Scientist: How does a nanobody grip a surface where aromatic rings, methionine and proline lie among arginines and exposed backbone? It has to cover the greasy groups without leaving buried polar atoms unpaired. The target is a DUF3499 family protein from Acidimicrobiales, possibly just one domain of it.

The target sequence is MRRSCARPGCGEPAVVTLSYDYRAATVWLEPLAPEAHPMTHDLCERHAARTAPPRGWQLVMGSATPARPEPLLAS

The starting nanobody is QVQLVESGGGMVQPGGSLRLSCAASGFTDSNNFMHWVRRAPGKGPEWVSTIDDSGRPTSYADSVEGRFTISRDNAKNTLYLQMNSLKPEDTALYYCAKDSFGDDGGLEWYWGQGTQVTVSS

The two are predicted to dock like this:
Amino acid sequence: MRRSCARPGCGEPAVVTLSYDYRAATVWLEPLAPEAHPMTHDLCERHAARTAPPRGWQLVMGSATPARPEPLLAS
Amino acid sequence: QVQLVESGGGMVQPGGSLRLSCAASGFTDSNNFMHWVRRAPGKGPEWVSTIDDSGRPTSYADSVEGRFTISRDNAKNTLYLQMNSLKPEDTALYYCAKDSFGDDGGLEWYWGQGTQVTVSS
Repeated sequence: MRRSCARPGCGEPAVVTLSYDYRAATVWLEPLAPEAHPMTHDLCERHAARTAPPRGWQLVMGSATPARPEPLLAS
Repeated sequence: QVQLVESGGGMVQPGGSLRLSCAASGFTDSNNFMHWVRRAPGKGPEWVSTIDDSGRPTSYADSVEGRFTISRDNAKNTLYLQMNSLKPEDTALYYCAKDSFGDDGGLEWYWGQGTQVTVSS
């Protein structure tokens, strides 16, 4: 089952996960994550394309792979 | 029309406490985050804390963790920041912000005018 766009009244399937990296002042737009997360937004293509970062922040498109060579979260 | 109005700033001695408030109006019900961001003299904006619409999860900048508490009262559409153990480096203009959808737009941040906090002996 697909998750829907977070914009109230949209109803389109979500295809992008929006997340904030507050320490780096960055908005990430990445392919839809496998699981929903309470500190992210799921967006359809149209509303993702219209998203703007806060002033002084950057907006970055990322890959579906979350793996940067950072320490992994505890399993 | 959407509006965010901060209040509760002022002058306080190091070690003191203040509680900031931010009244939100005109936003439709949504599952959106609210934020506190501060700007110290001569510096760029520094994110302080974030809370989602349900009051979970909260997060804090390392510089304020353990001293500041973000909360909200959904019945009053009000965001709060309880600031304890204040230090001179906490001196800044504190802004309330909310990410929300515009009429035909995507997700973007909306800002209040800020409330000044000054921590000085």

Colleague: All structures here are computed, and each replacement's effect is inferred from those predictions rather than measured. Numbering runs sequentially along each chain, with no antibody scheme.

At the start, the binder's Phe33 in CDR1 lies against target Tyr20 and the stretch from Pro38 to His41, while its His35, Trp47 and Thr50 gather around target Tyr22. CDR3 supplies further packing and hydrogen bonds. Each round is judged against the incumbent, the best design so far.

Scientist: In which direction does F33W/E108R push predicted binding?

Colleague: Downward. The binder's Phe33 is closely surrounded by target residues, whereas Glu108 in CDR3 only grazes target Ala52. A larger ring may fit poorly, but the variant cannot be placed reliably, so neither replacement can be singled out.

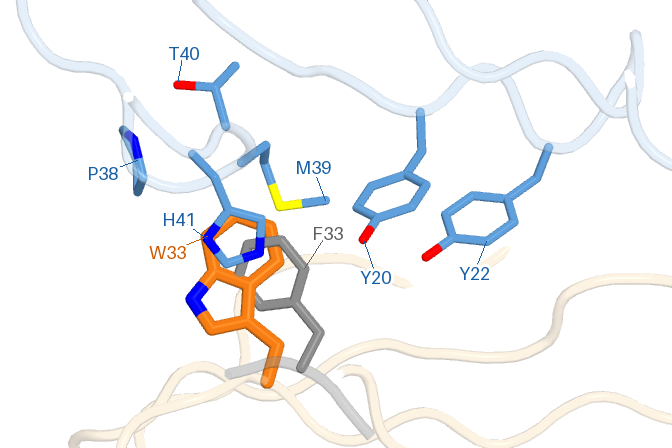
F33W near target Tyr20, Met39 and His41, with the old side chain gray, the new one orange and target residues blue. In every panel, a dashed line is a polar contact in that particular model; the text goes by what most predictions agree on, which may be fewer bonds.

Scientist: True or false: L107G is predicted to bind less tightly than the incumbent.

Colleague: True, far less tightly. Leu107 in CDR3 rests against target Leu18 and His41, and its backbone hydrogen-bonds to target Thr51 and Ala52. The variant's position is uncertain, but glycine removes the hydrophobic side chain and probably loosens that backbone.

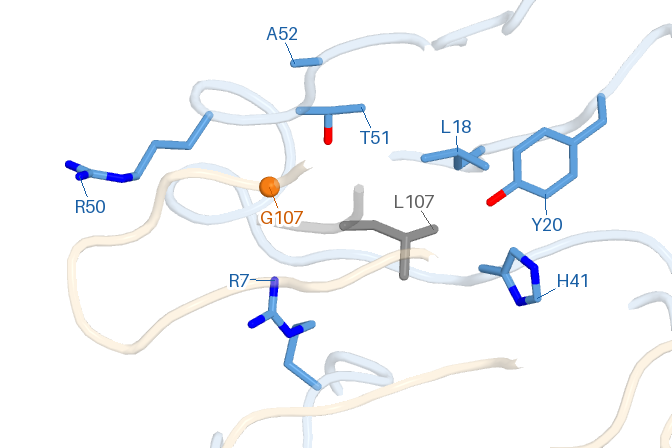
L107G with target Leu18, His41, Thr51 and Ala52.

Scientist: Does P57Y/G106L/E108F give better predicted affinity than the incumbent has?

Colleague: No, poorer. Pro57 in CDR2 has no lasting contact and Glu108 hardly any, but the binder's Gly106 pairs its backbone with that of target Arg50. Leucine might disturb that close approach, though no dependable structure emerges to show it.

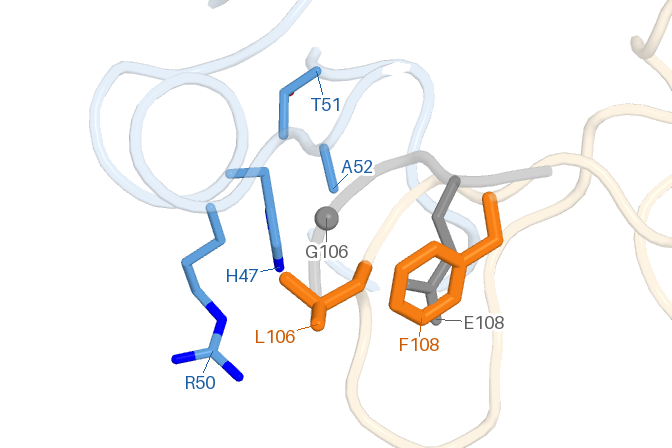
G106L/E108F beside target His47, Arg50 and Ala52.

Scientist: Which way does H35G/F101E/L107M move modelled binding?

Colleague: Sharply downward. In the incumbent, His35 meets target Tyr22, Phe101 covers target Ala6, Arg7, Pro8 and Leu43, and Leu107 meets target Leu18 and His41. Altering all these patches plausibly costs packing, but the variant has no trustworthy placement. The starting design stays.

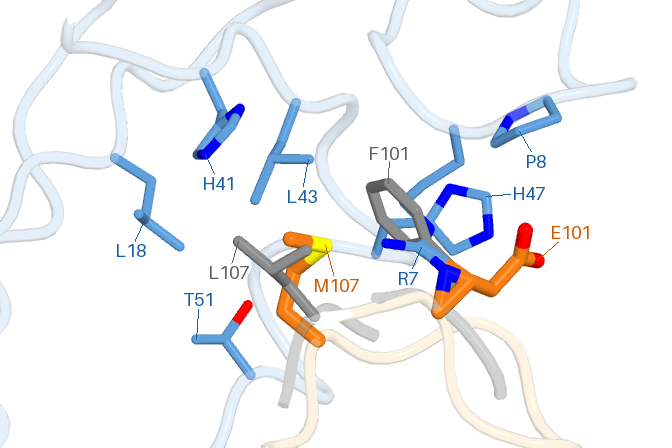
F101E/L107M among target Arg7, Pro8, Leu18 and Leu43.

Scientist: True or false: P57Y alone is expected to weaken binding.

Colleague: False; it is predicted to bind far more tightly. Where proline makes no steady contact, the binder's Tyr57 lies against target Pro38 and Met39, both good nonpolar partners for an aromatic face. This becomes the incumbent. It also suggests that the earlier loss with P57Y/G106L/E108F comes from one or both of the other replacements.

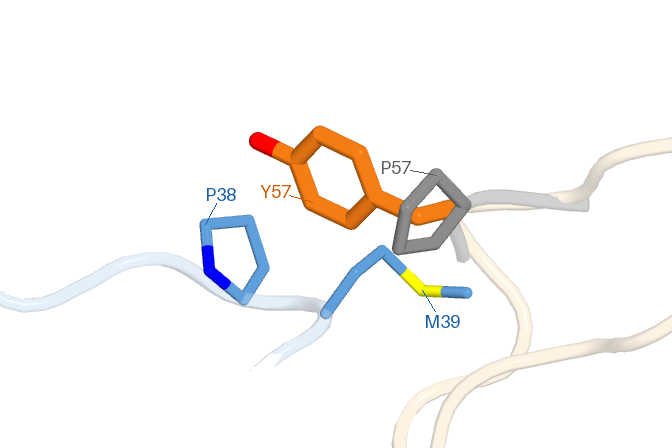
P57Y beside target Pro38 and Met39.

Scientist: Does F33T/D104K improve on the new incumbent's computed affinity?

Colleague: No, it is far poorer. The binder's Thr33 only brushes target Tyr20, Met39 and His41, which phenylalanine covers, while Lys104 keeps the backbone hydrogen bond to target Arg50. The missing ring is the likelier cause, and new contact between binder Asp52 and target Pro38 does not compensate.

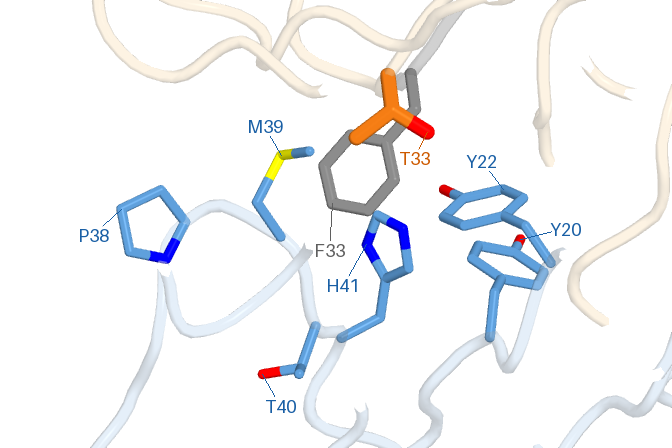
F33T with target Tyr20, Met39 and His41.

Scientist: In which direction does S59I/E108R push predicted binding?

Colleague: Upward. Ser59 in CDR2 scarcely reaches target Tyr22, but isoleucine nestles against target Tyr22, Met39, Leu72 and Leu73. The binder's Arg108 hydrogen-bonds to the backbone of target Arg50, and its Asp104 now leans on that residue, although Gly102 loses its bond to target Arg7. Either replacement could be responsible, and both are carried forward.

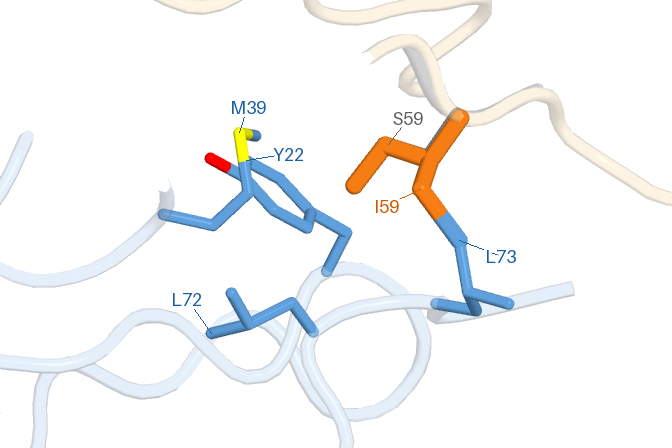
S59I among target Tyr22, Met39, Leu72 and Leu73.

Scientist: True or false: N31W/I59V/W109I is modelled to bind less tightly than the incumbent.

Colleague: True, by a wide margin. Trp109 in CDR3 hydrogen-bonds to target Tyr20 and spreads over target Tyr20, Tyr22, Pro54 and Trp57. Isoleucine keeps only the packing with Tyr20 and Pro54. The binder's shorter Val59 merely skims target Met39, and its Trp31 finds no stable partner, so lost coverage probably explains the drop.

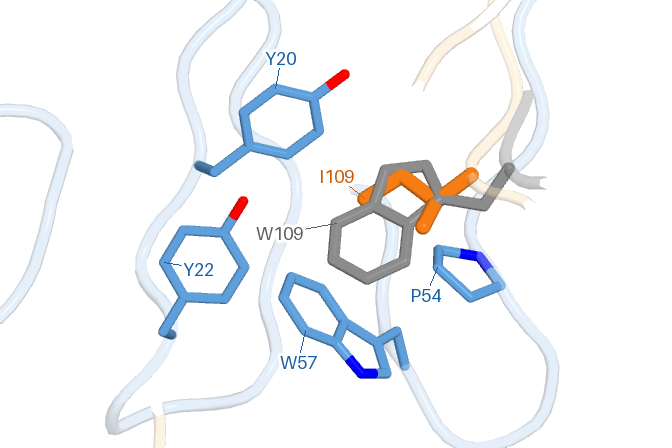
W109I with target Tyr20, Tyr22, Pro54 and Trp57.

Scientist: Does D52N/I59L/G102Y give better predicted affinity?

Colleague: Yes, better. Asn52 in CDR2 stays against target Met39 and adds a hydrogen bond to the backbone of target Pro38, plausibly because an amide can donate where aspartate cannot. The binder's Leu59 keeps target Tyr22 and Met39 but releases Leu72 and Leu73.

In CDR3, Tyr102 bonds through its backbone to target Arg7 and through its hydroxyl to the backbone of target Arg50. The binder's Gly105 and Gly106 gain backbone bonds to those same arginines, while Asp104's packing and Arg108's bond are lost. Credit cannot be divided, and the whole set enters the incumbent.

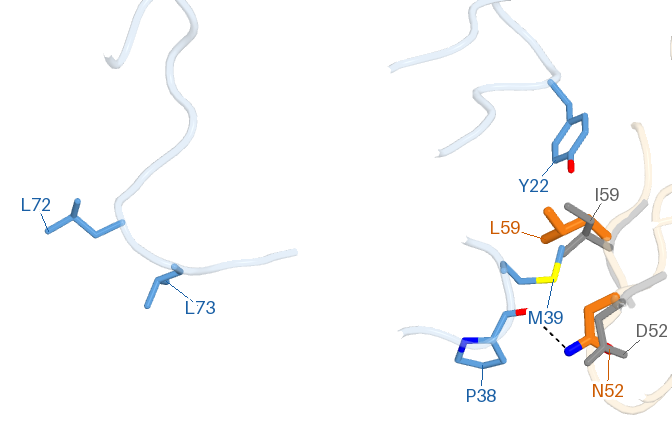
D52N/I59L near target Tyr22, Pro38 and Met39.

Scientist: Where does D29Y/N32W/G106W send expected binding?

Colleague: Steeply downward. In the incumbent, Asp29 touches target Pro8, Asn32 grazes target His41, and Gly106 pairs with the backbone of target Arg50. The variant cannot be positioned with confidence. Both bulky residues tried at binder position 106 accompany losses, which hints at crowding, but neither comes alone.

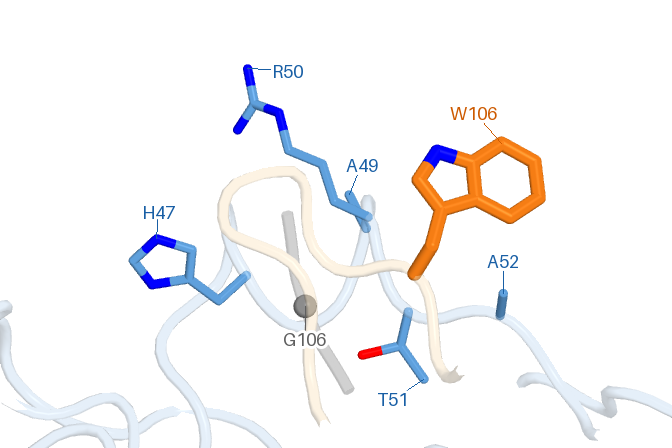
G106W laid onto the earlier design's pose, near target His47, Arg50 and Thr51.

Scientist: True or false: F33I/Y102G is predicted to bind less tightly.

Colleague: True. The binder's Ile33 retains target Met39 and His41 but loses Tyr20 and Thr40. Gly102 gives up the hydrogen bonds to target Arg7 and Arg50, and those from binder Asn52, Gly105 and Gly106 also vanish. Some packing appears elsewhere, apparently too little to compensate.

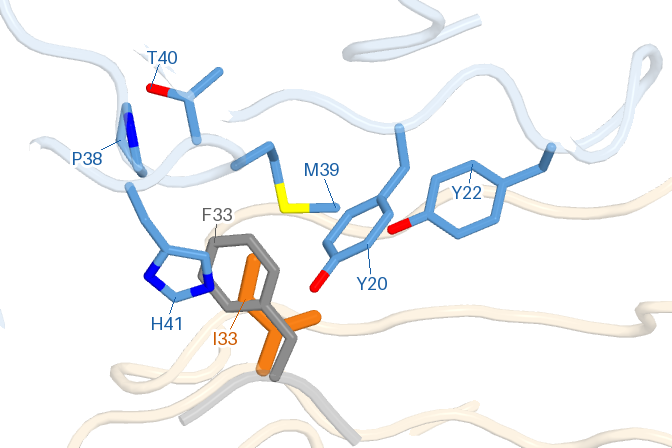
F33I with target Tyr20, Met39, Thr40 and His41.

Scientist: Does F33W by itself give better computed affinity?

Colleague: No, far poorer. Tryptophan touches the same target residues as phenylalanine, but the binder's Asn52 loses its bond to target Pro38. The larger ring may nudge that loop out of position, although the contacts do not fully explain so large a fall.

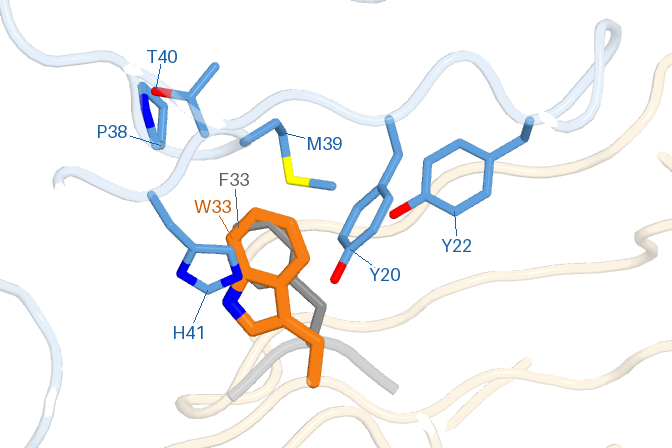
F33W beside target Tyr20, Pro38, Met39 and His41.

Scientist: In which direction does F33M/N52I/D104Q push modelled binding?

Colleague: Far downward. The binder's Met33 loses target Thr40, and Ile52 has no side-chain donor for target Pro38. Gln104 gains a backbone bond to target Arg50, but that seems a poor trade for a rigid ring and a well-placed amide.

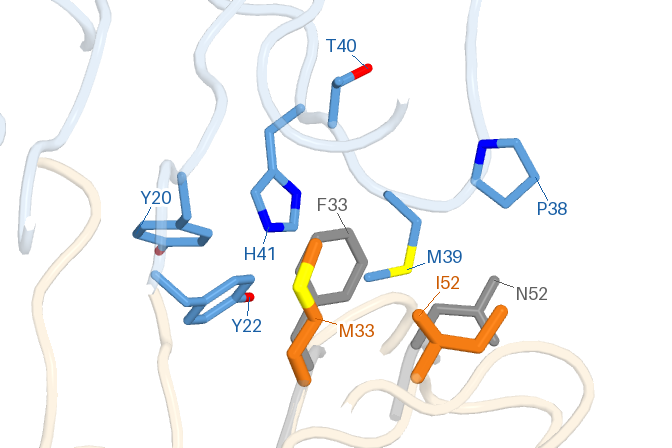
F33M/N52I near target Pro38, Met39 and Thr40.

Scientist: True or false: G106D/L107Y is expected to bind less tightly than the incumbent.

Colleague: True. The binder's Tyr107 preserves leucine's packing, adds a hydrogen bond to target His41 and takes over the backbone pairing with target Arg50, which Asp106 now only rests against. However, the bond to target Thr51 goes, binder Phe101 slips off target Ala6 and Pro8, and binder Tyr102 loses its bond to target Arg7. Local gains appear to distort the rest of CDR3.

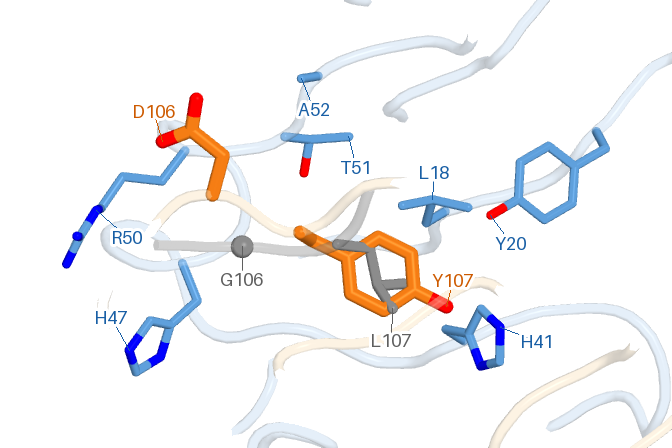
G106D/L107Y with target Leu18, His41 and Arg50.

Scientist: Does W109Y raise predicted affinity?

Colleague: No, it lowers it greatly. Tyrosine retains only target Pro54, losing the hydrogen bond to target Tyr20 and the packing against the target's aromatic rings. The binder's Asp99 also loses packing, and Tyr102 its hydrogen bonds. The site seems to need the breadth of tryptophan and the placement of its ring NH.

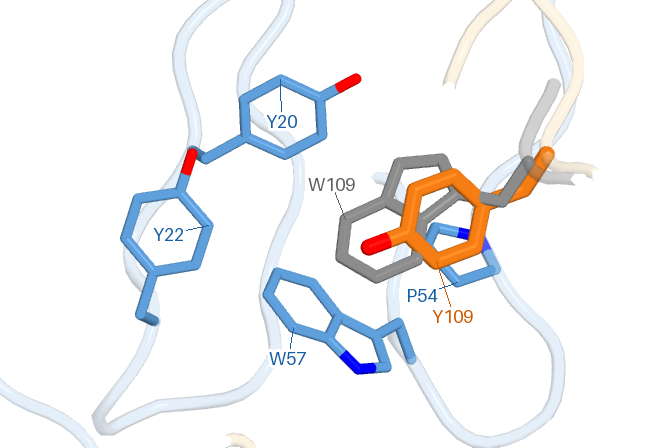
W109Y among target Tyr20, Tyr22, Pro54 and Trp57.

Scientist: Which way does D99T/Y102D move computed binding?

Colleague: Downward. Asp99 in CDR3 hydrogen-bonds to target Tyr20 and His41, whereas threonine just sits against Tyr20. The binder's Asp102 hardly reaches target Arg7 despite the opposite charge, and its Gly105 and Gly106 lose their backbone bonds. A new bond from binder Asn32 to target His41 apparently cannot repair the network.

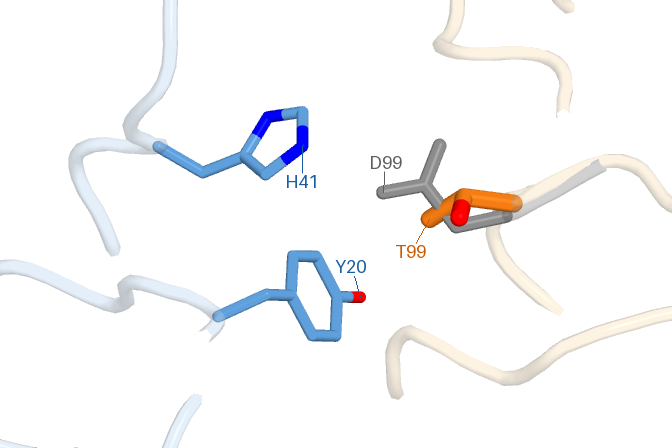
D99T beside target Tyr20 and His41.

Scientist: True or false: T50I/N52F is predicted to loosen binding.

Colleague: True, greatly. The binder's Ile50 still meets target Tyr22 and Phe52 still meets target Met39, but the bond to target Pro38 is gone, as are binder Tyr102's bonds. Extra bulk in CDR2 may shift the whole fit. The loss comes despite gains that include a salt bridge from binder Asp104 to target Arg7.

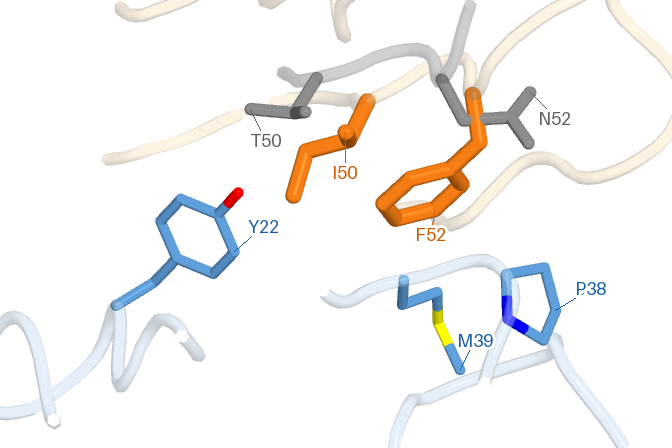
T50I/N52F with target Tyr22, Pro38 and Met39.

Scientist: Does F33S/N52D give better modelled affinity?

Colleague: No, far poorer. Serine reduces the broad packing of binder Phe33 to a faint touch on target Met39. The binder's Asp52 keeps Met39 but loses the bond to target Pro38. Both replacements probably weaken the hold on the same target loop.

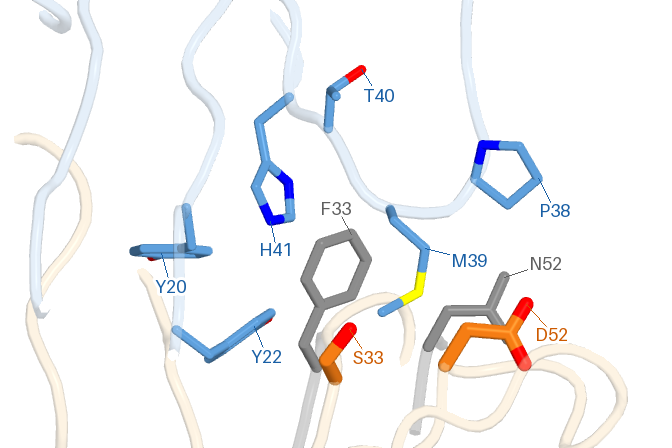
F33S/N52D near target Tyr20, Pro38, Met39 and His41.

Scientist: In which direction does F33I/D99E/W109F push predicted binding?

Colleague: Strongly downward. The binder's Glu99 preserves the hydrogen bonds to target Tyr20 and His41, so suspicion falls more on the other replacements. Ile33 loses target Tyr20 and Thr40, while Phe109 cannot hydrogen-bond to Tyr20 and loses target Tyr22 and Trp57. The side-chain bonds from binder Asn52 and Tyr102 disappear too. The incumbent stays.

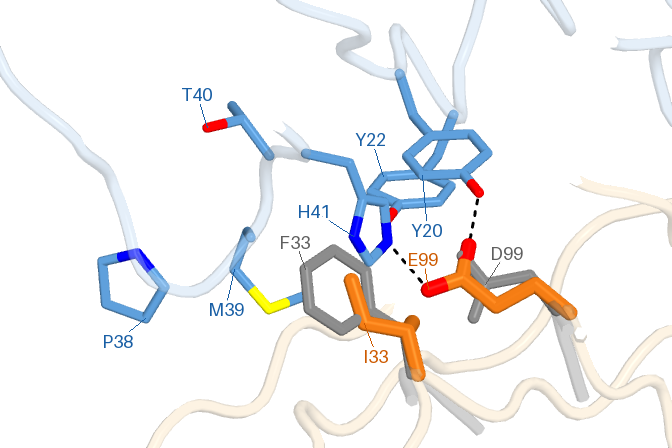
F33I/D99E with target Tyr20, Thr40 and His41.

Scientist: Which design comes out best overall?

Colleague: The one carrying D52N/P57Y/S59L/G102Y/E108R relative to the start. It is predicted to bind far better than the starting nanobody, and its interface is modelled with confidence.

Its sequence is QVQLVESGGGMVQPGGSLRLSCAASGFTDSNNFMHWVRRAPGKGPEWVSTINDSGRYTLYADSVEGRFTISRDNAKNTLYLQMNSLKPEDTALYYCAKDSFYDDGGLRWYWGQGTQVTVSS

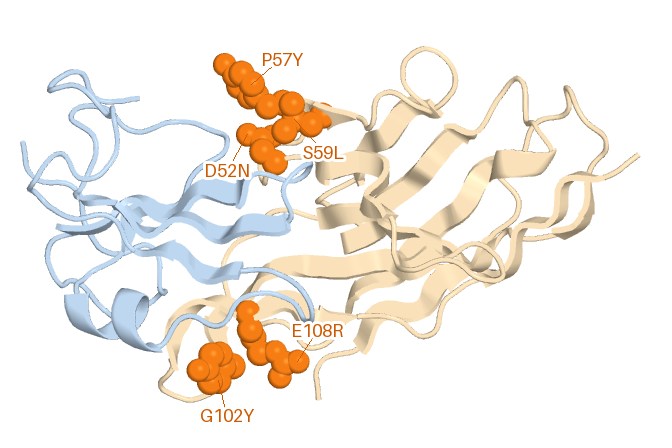
The final complex, with the target pale blue, the binder pale orange and side chains that differ from the start as orange spheres.

Scientist: So what does this target want from a binder?

Colleague: The predictions favor closely fitted hydrophobic side chains: binder Phe33 against target Tyr20 and the Met39 loop, Leu107 against target Leu18 and His41, Trp109 across target Tyr20, Tyr22, Pro54 and Trp57, and Tyr57 over target Pro38 and Met39. A lone replacement supports each of those choices.

On the weaker evidence of combined replacements, they favor Phe101 and leucine or isoleucine at binder position 59 for further packing. They also favor hydrogen-bond partners around that core: a carboxylate at binder position 99 for target Tyr20 and His41, and donors such as Asn52 and Tyr102 for the target's exposed backbone, with binder Gly106 left small.

They disfavor shrinking or enlarging the binder's Phe33, substituting smaller rings for Trp109, stripping Leu107, and probably putting a greasy residue in place of Asn52. In these models, a new contact is worth little if the contacts around it come apart.